User: What chemical problem does this site pose for an antibody?

Model: The target, a helix-turn-helix domain-containing protein from Bacillaceae, presents acidic and basic side chains close together among aromatic ones. A group that complements one charge risks repelling its neighbor. All structures and binding effects here are computed, not measured.

User: Here are the sequences.

Target: MKHQIEEFELESRIGEWLEKSGYRKDYVAKRLGVGIRQLNKYINGDSFPSVPRLFMMAELFGCTADDLYRKKAPKP

Starting antibody Fv: VH: EVQLQESGPSLVKPSQTLSLTCSVTGDSVTRGEWNWIRKFPGNKLEYMGYIIGKGNTYYNPSLESRISITRDTSKNQYYLQLNSVTTEDTATYFCARLDPSSDEFYWGQGTTLTVSS VL: QAVVTQESALTTSPGETVTLTCRSSTGAVTTSNYANWVQEKPDHLFTGLIGGTSYRVPGVPARFSGSLIGDKAALTITGAQTEDEAIYFCALRYKLNWVFGGGTKLTVL

Computed backbone of the complex, before any changes:
Amino acid sequence: MKHQIEEFELESRIGEWLEKSGYRKDYVAKRLGVGIRQLNKYINGDSFPSVPRLFMMAELFGCTADDLYRKKAPKP
Amino acid sequence: EVQLQESGPSLVKPSQTLSLTCSVTGDSVTRGEWNWIRKFPGNKLEYMGYIIGKGNTYYNPSLESRISITRDTSKNQYYLQLNSVTTEDTATYFCARLDPSSDEFYWGQGTTLTVSS
Amino acid sequence: QAVVTQESALTTSPGETVTLTCRSSTGAVTTSNYANWVQEKPDHLFTGLIGGTSYRVPGVPARFSGSLIGDKAALTITGAQTEDEAIYFCALRYKLNWVFGGGTKLTVL
Repeated sequence: MKHQIEEFELESRIGEWLEKSGYRKDYVAKRLGVGIRQLNKYINGDSFPSVPRLFMMAELFGCTADDLYRKKAPKP
Repeated sequence: EVQLQESGPSLVKPSQTLSLTCSVTGDSVTRGEWNWIRKFPGNKLEYMGYIIGKGNTYYNPSLESRISITRDTSKNQYYLQLNSVTTEDTATYFCARLDPSSDEFYWGQGTTLTVSS
Repeated sequence: QAVVTQESALTTSPGETVTLTCRSSTGAVTTSNYANWVQEKPDHLFTGLIGGTSYRVPGVPARFSGSLIGDKAALTITGAQTEDEAIYFCALRYKLNWVFGGGTKLTVL
């Protein structure tokens, strides 16, 4: 991969899946073992969940881990 | 590659319930977003709603409580039910899977349903 | 309720660049509307081209690109081909709902 050295810039899709699920934020935060403030950081892209928490969210929402993040397209 | 195939009756009488099936191959209905979209005569498309892999649904407000979307995970199918139909519900009905990488729909072939007495 | 507006028809020639537009009645189209472009050919053959404003579906020819131009979403076909003659619909997402435009009939002469 031509630019493998640099980290991917990722778009968080967690907020979208939370809305689609109809679950309340406090329920999801409790299921993940985090506070609502931390969940908001995952939603806003200000921090990343651990790999186990990412998969917990995917299972909870009924999607895949790949559904929760998308590689941002490089800007020209 | 995910494939979607609609099936059901081609004719329903007014006031009855329209029921359609989407058969899915190449992916599991237990994951992702599974949609119904219809096309009326005259190039008008209407988004109807979705079911996600855990069974939660969303319905277009224009369809209010007439619509129900359900699934059968053992058959890998999901369903559209539309109650109290009128001739205005005559359309081609599509099932569609939202692709998370592109946010674009993979469309089924469509099935035309006519509401007529 | 939101209305999504497209040109009713456009004509182009093979090799030319043509741009189709998609306007929202609620204001400027942004990336939060996840602009979606789909091609319809006879008989109800719907093929997704672009989603999320600019993400090309795998297998869609590179001549198709999506963008925001001014306050609209745009589908640009760079080097149109005769097989691109079709009806092109855009859709914009408003929260969980989608609203489709009326479609643009593209003629390639």

How are residues labelled?

Model: Antibody residues carry HC or LC, for heavy or light chain, and unprefixed residues are the target's. Numbering is sequential along each chain. Each step is compared with the template, the best design so far.

User: What does aspartate in place of HC Glu33, in CDR-H1, do?

Model: The mutation is predicted to be neutral, so the template stays. Both acids form a salt bridge with Lys20, which suggests that this pairing tolerates a shorter side chain.

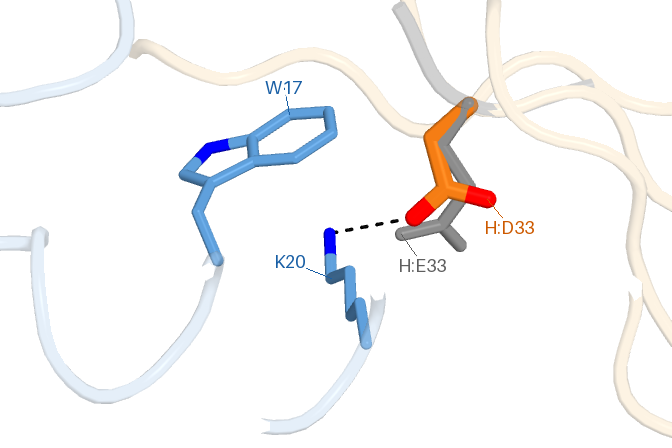
Aspartate in place of HC Glu33 near Trp17 and Lys20, with the old side chain gray, the new one orange and target residues blue. These views use one predicted model apiece and draw its polar contacts as dashes; a bond that most other predictions lack is treated as absent in the text.

User: And tyrosine in place of HC Asp103, in CDR-H3?

Model: Predicted binding is far weaker. The aspartate bridges Arg13 and Arg70, despite lying near the like-charged Glu16. Tyrosine yields no reliable pose, plausibly because a bulky neutral ring cannot balance two arginines.

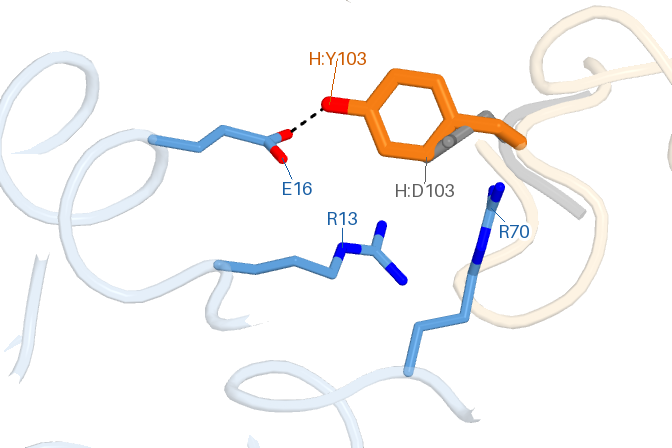
Tyrosine in place of HC Asp103, with Arg13, Glu16 and Arg70.

User: What about glutamine in place of HC Asp103?

Model: It too ranks far lower, with no dependable pose. Glutamine is smaller than tyrosine and can hydrogen bond, but it cannot form salt bridges. Together, these steps suggest that the negative charge matters.

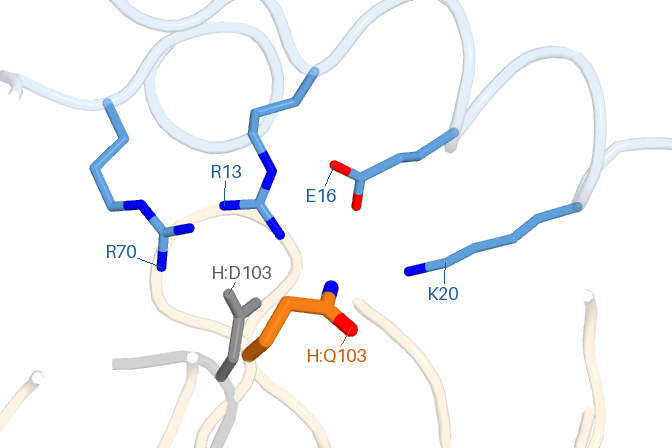
Glutamine in place of HC Asp103, laid onto the earlier design's pose, with Arg13, Glu16, Lys20 and Arg70.

User: Take proline in place of HC Gly32, with alanine in place of HC Ile52 in CDR-H2.

Model: The pair is predicted to be strongly deleterious. The glycine makes a backbone hydrogen bond with Gly62, and the isoleucine rests against Trp17 and Ser21. Proline restricts the backbone and alanine removes nonpolar surface, but the variant's placement is uncertain and neither can be singled out.

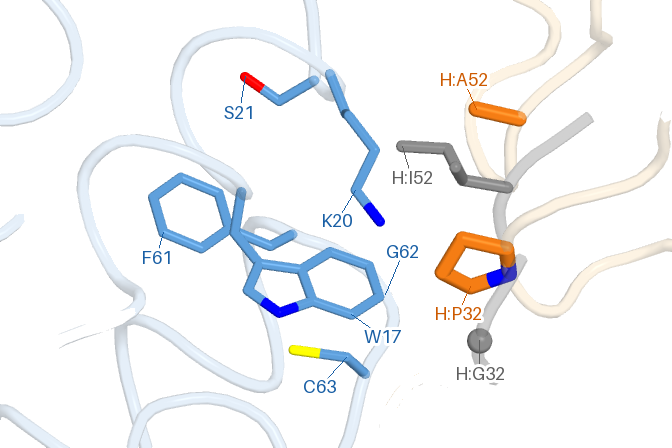
Proline in place of HC Gly32 and alanine in place of HC Ile52, with Trp17, Ser21 and Gly62.

User: How about alanine in place of HC Gly53, plus valine in place of HC Pro100?

Model: That design is far inferior by the score. The glycine only grazes Gly62, while the proline lies against Asp67 and hydrogen bonds to Arg13 through its backbone. Either mutation might disturb its loop, though no trustworthy pose emerges to show how.

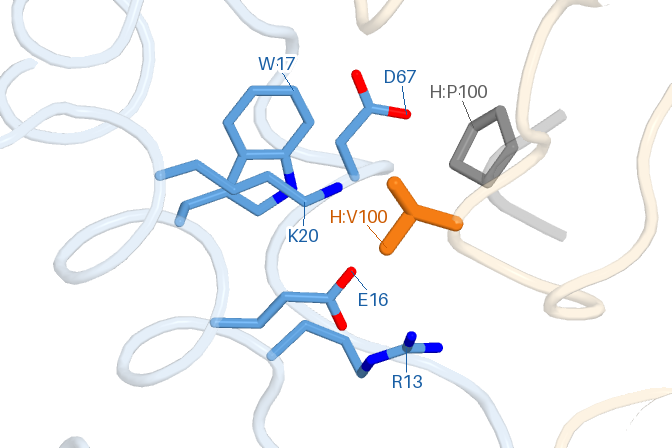
Valine in place of HC Pro100, with Arg13, Trp17 and Asp67.

User: And glutamate in place of HC Asn56, in CDR-H2?

Model: It ranks much lower, and its binding geometry is unresolved. Asparagine nestles against Ser21 and hydrogen bonds to its backbone. Glutamate is longer and lacks the amide's donor group, which may explain the loss.

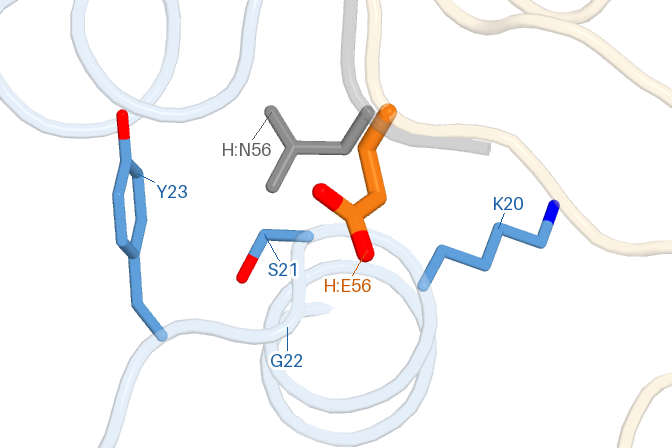
Glutamate in place of HC Asn56, with Lys20, Ser21, Gly22 and Tyr23.

User: What happens with phenylalanine in place of HC Pro100?

Model: Predicted binding is far stronger, and this becomes the template. The residue keeps proline's contacts with Arg13 and Asp67, adds a backbone hydrogen bond to Arg70, and now packs against Trp17 and Lys20. The ring probably covers nonpolar surface that proline cannot reach.

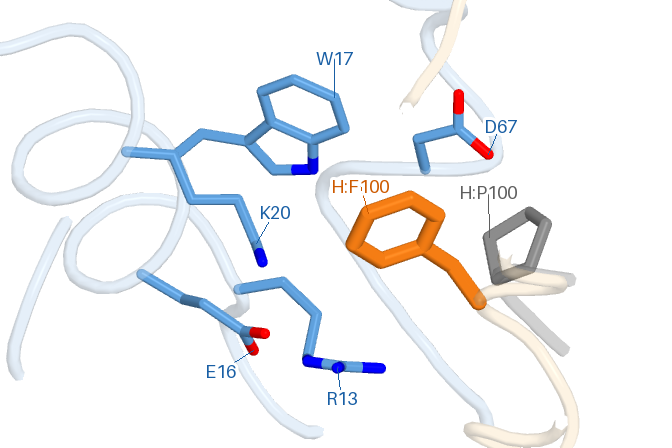
Phenylalanine in place of HC Pro100, with Arg13, Trp17, Lys20 and Asp67.

User: In CDR-L1, what about lysine in place of LC Tyr34?

Model: The rank is about the same, and tyrosine stays. In this template it only brushes Arg13 and Glu16. Lysine gains a salt bridge with Glu16 but approaches the positive Arg13 and Arg70, so attraction and repulsion may cancel.

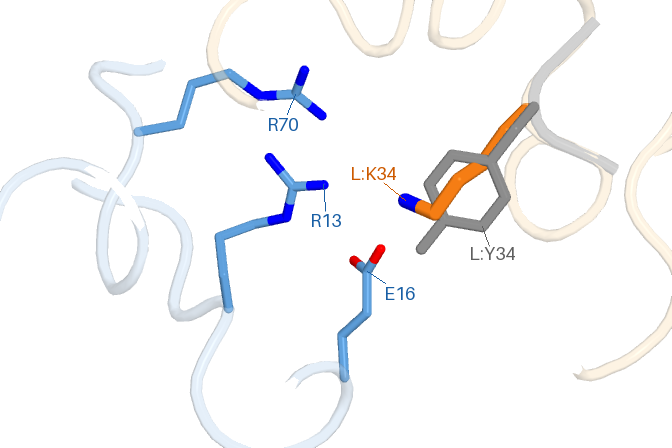
Lysine in place of LC Tyr34, with Arg13, Glu16 and Arg70.

User: And aspartate in place of HC Tyr50, in CDR-H2?

Model: This is predicted to be highly deleterious. Tyrosine lies along Lys20 and hydrogen bonds to its backbone, whereas the variant has no reliable pose. An acid might seem suited to lysine, but aspartate probably lacks the reach and surface to replace the ring.

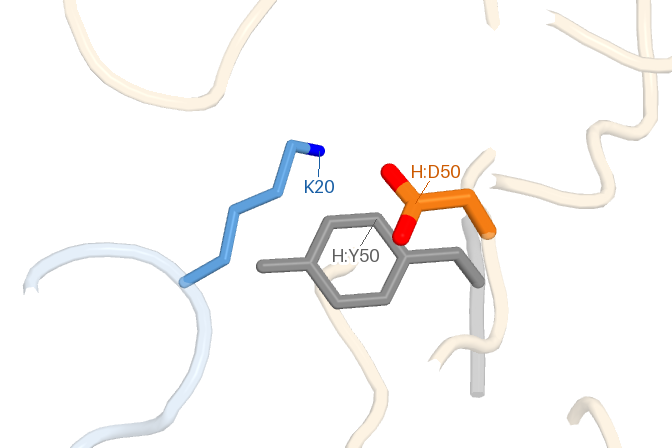
Aspartate in place of HC Tyr50, with Lys20.

User: Consider glutamate in place of HC Asp103, with asparagine in place of LC Tyr55 in CDR-L2.

Model: Together they rank far lower. Glutamate keeps both arginine salt bridges, but asparagine hardly reaches Arg70, where tyrosine packs against both Arg70 and Ala73. HC Phe100 and HC Ser101 also lose their backbone hydrogen bonds to Arg70. A looser hold there could be responsible, through either mutation.

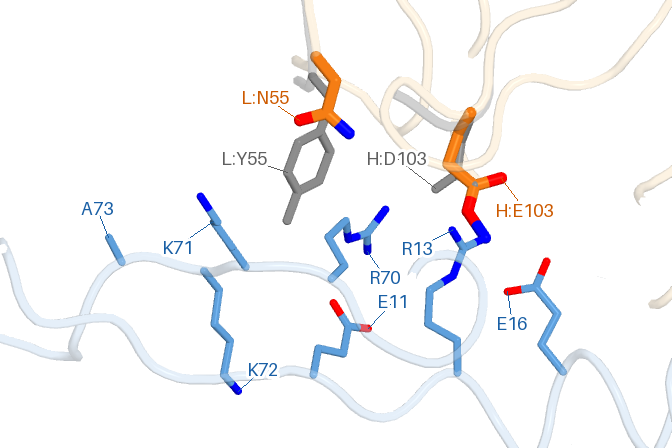
Glutamate in place of HC Asp103 and asparagine in place of LC Tyr55, with Arg13, Arg70 and Ala73.

User: What of isoleucine in place of HC Lys54, with tyrosine in place of HC Asp99?

Model: This design is superior by the score, and both mutations enter the template. The lysine hydrogen bonds to the Glu59 backbone and touches Leu60, Phe61 and Gly62. Isoleucine instead settles against Ser21, Tyr23 and Phe61, a partly aromatic patch that should suit a nonpolar side chain. HC position 99 makes no lasting target contact either way, but could act on the shape of CDR-H3, so the credit cannot be divided. The same two backbone bonds to Arg70 vanish here too, so they seem dispensable.

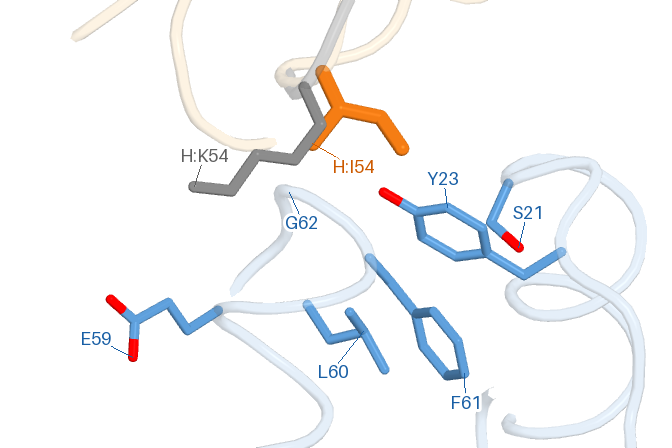
Isoleucine in place of HC Lys54, with Ser21, Tyr23, Glu59 and Phe61.

User: And leucine in place of HC Gly32, with arginine in place of HC Phe100?

Model: Predicted binding is much weaker, and the pose is uncertain. Leucine may crowd the backbone contact with Gly62. Arginine removes a ring that now touches Arg13, Glu16, Trp17, Lys20 and Asp67, and could bring positive charge near two basic residues. Either might account for the drop.

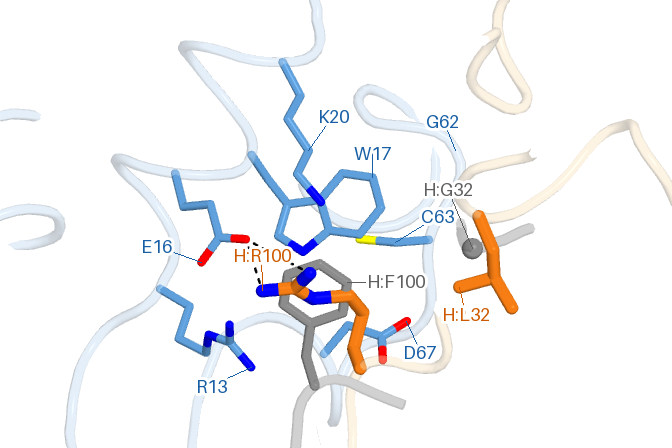
Leucine in place of HC Gly32 and arginine in place of HC Phe100, with Arg13, Trp17, Lys20 and Gly62.

User: Suppose lysine returns in place of HC Ile54, with glutamate in place of HC Asp103.

Model: The result is far inferior by the score. Lysine touches Phe61 and Gly62 but gives up Ser21 and Tyr23, while glutamate bridges Arg13 alone. New hydrogen bonds from HC Ser101 to Lys71 and LC Gly52 to Arg70 apparently do not compensate. Both designs with HC Glu103 rank far lower, though neither isolates it.

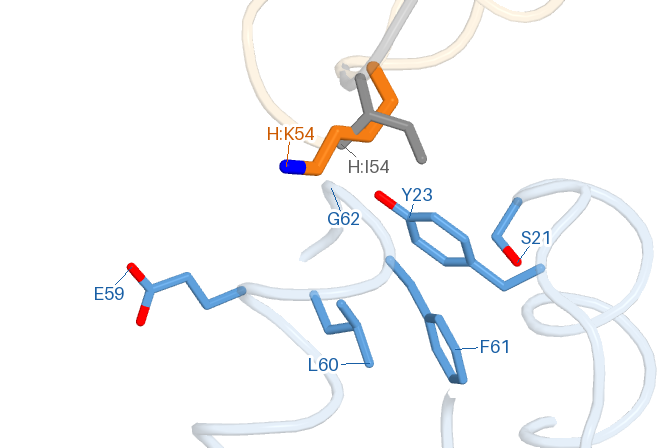
Lysine in place of HC Ile54, with Ser21, Tyr23, Phe61 and Gly62.

User: How does aspartate in place of HC Tyr50 fare alongside tryptophan in place of HC Ile52?

Model: It ranks much lower, without a credible pose. In the template both residues pack against Lys20, and the isoleucine also meets Trp17. The aspartate alone is already strongly deleterious in an earlier prediction, so this says little about tryptophan.

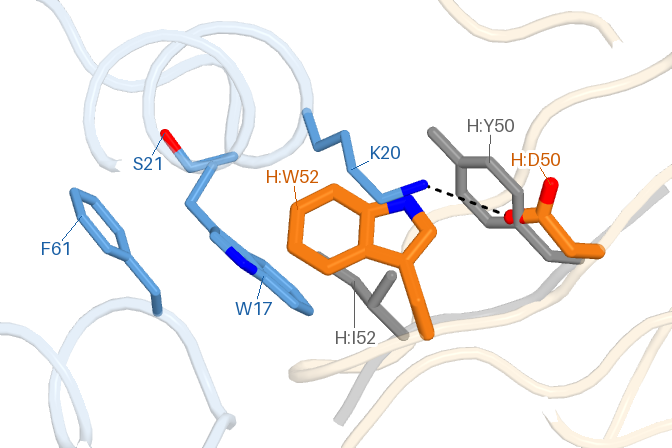
Aspartate in place of HC Tyr50 and tryptophan in place of HC Ile52, with Trp17 and Lys20.

User: And lysine in place of LC Arg93, in CDR-L3?

Model: The mutation is predicted to be beneficial and joins the template. Both residues form a salt bridge with Glu16 and sit near the like-charged Arg13. Elsewhere, HC Phe100 loses its backbone bond to Arg13, and HC Glu33 comes near Glu16. These contacts do not explain the gain.

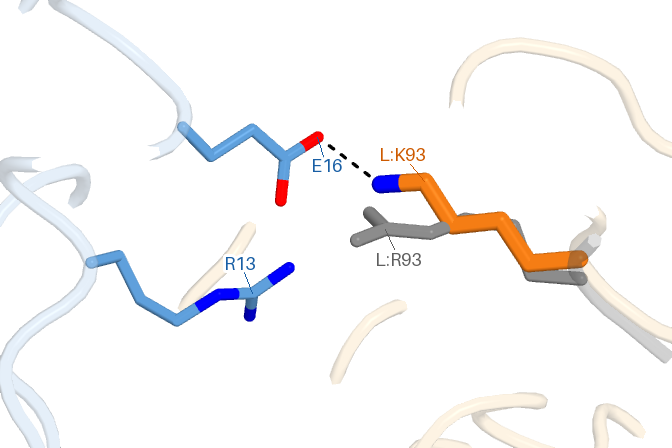
Lysine in place of LC Arg93, with Arg13 and Glu16.

User: Which design is best overall?

Model: The one carrying HC Ile54, HC Tyr99, HC Phe100 and LC Lys93. It ranks far higher than the start, and its interface is modelled with confidence.

Its sequence: VH: EVQLQESGPSLVKPSQTLSLTCSVTGDSVTRGEWNWIRKFPGNKLEYMGYIIGIGNTYYNPSLESRISITRDTSKNQYYLQLNSVTTEDTATYFCARLYFSSDEFYWGQGTTLTVSS VL: QAVVTQESALTTSPGETVTLTCRSSTGAVTTSNYANWVQEKPDHLFTGLIGGTSYRVPGVPARFSGSLIGDKAALTITGAQTEDEAIYFCALKYKLNWVFGGGTKLTVL

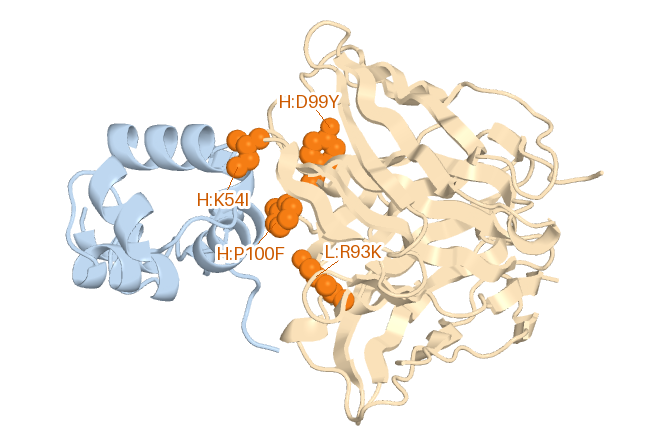
The whole final complex, with the target pale blue, the binder pale orange and side chains that differ from the start as orange spheres.

User: So what does this target want from a binder?

Model: The predictions favor nonpolar packing flanked by matched charges. For packing, that means an aromatic ring at HC 100 against Trp17 and Lys20, with HC Ile52 on the same residues. HC Ile54 suits Tyr23 and Phe61, although its gain comes together with HC Tyr99. For charge, they favor aspartate at HC 103 for Arg13 and Arg70, either acid at HC 33 for Lys20, and lysine at LC 93 for Glu16. HC Asn56 supplies hydrogen bonds to the backbone of Lys20 and Ser21.

They disfavor neutral replacements for HC Asp103 and acids in place of HC Tyr50 or HC Asn56. More tentatively, since the evidence comes from paired mutations, they favor keeping HC Gly32 and HC Gly53 against Gly62, and LC Tyr55 by Ala73. An extra charge that meets both a partner and like charges, as lysine does at LC 34, brings no predicted gain.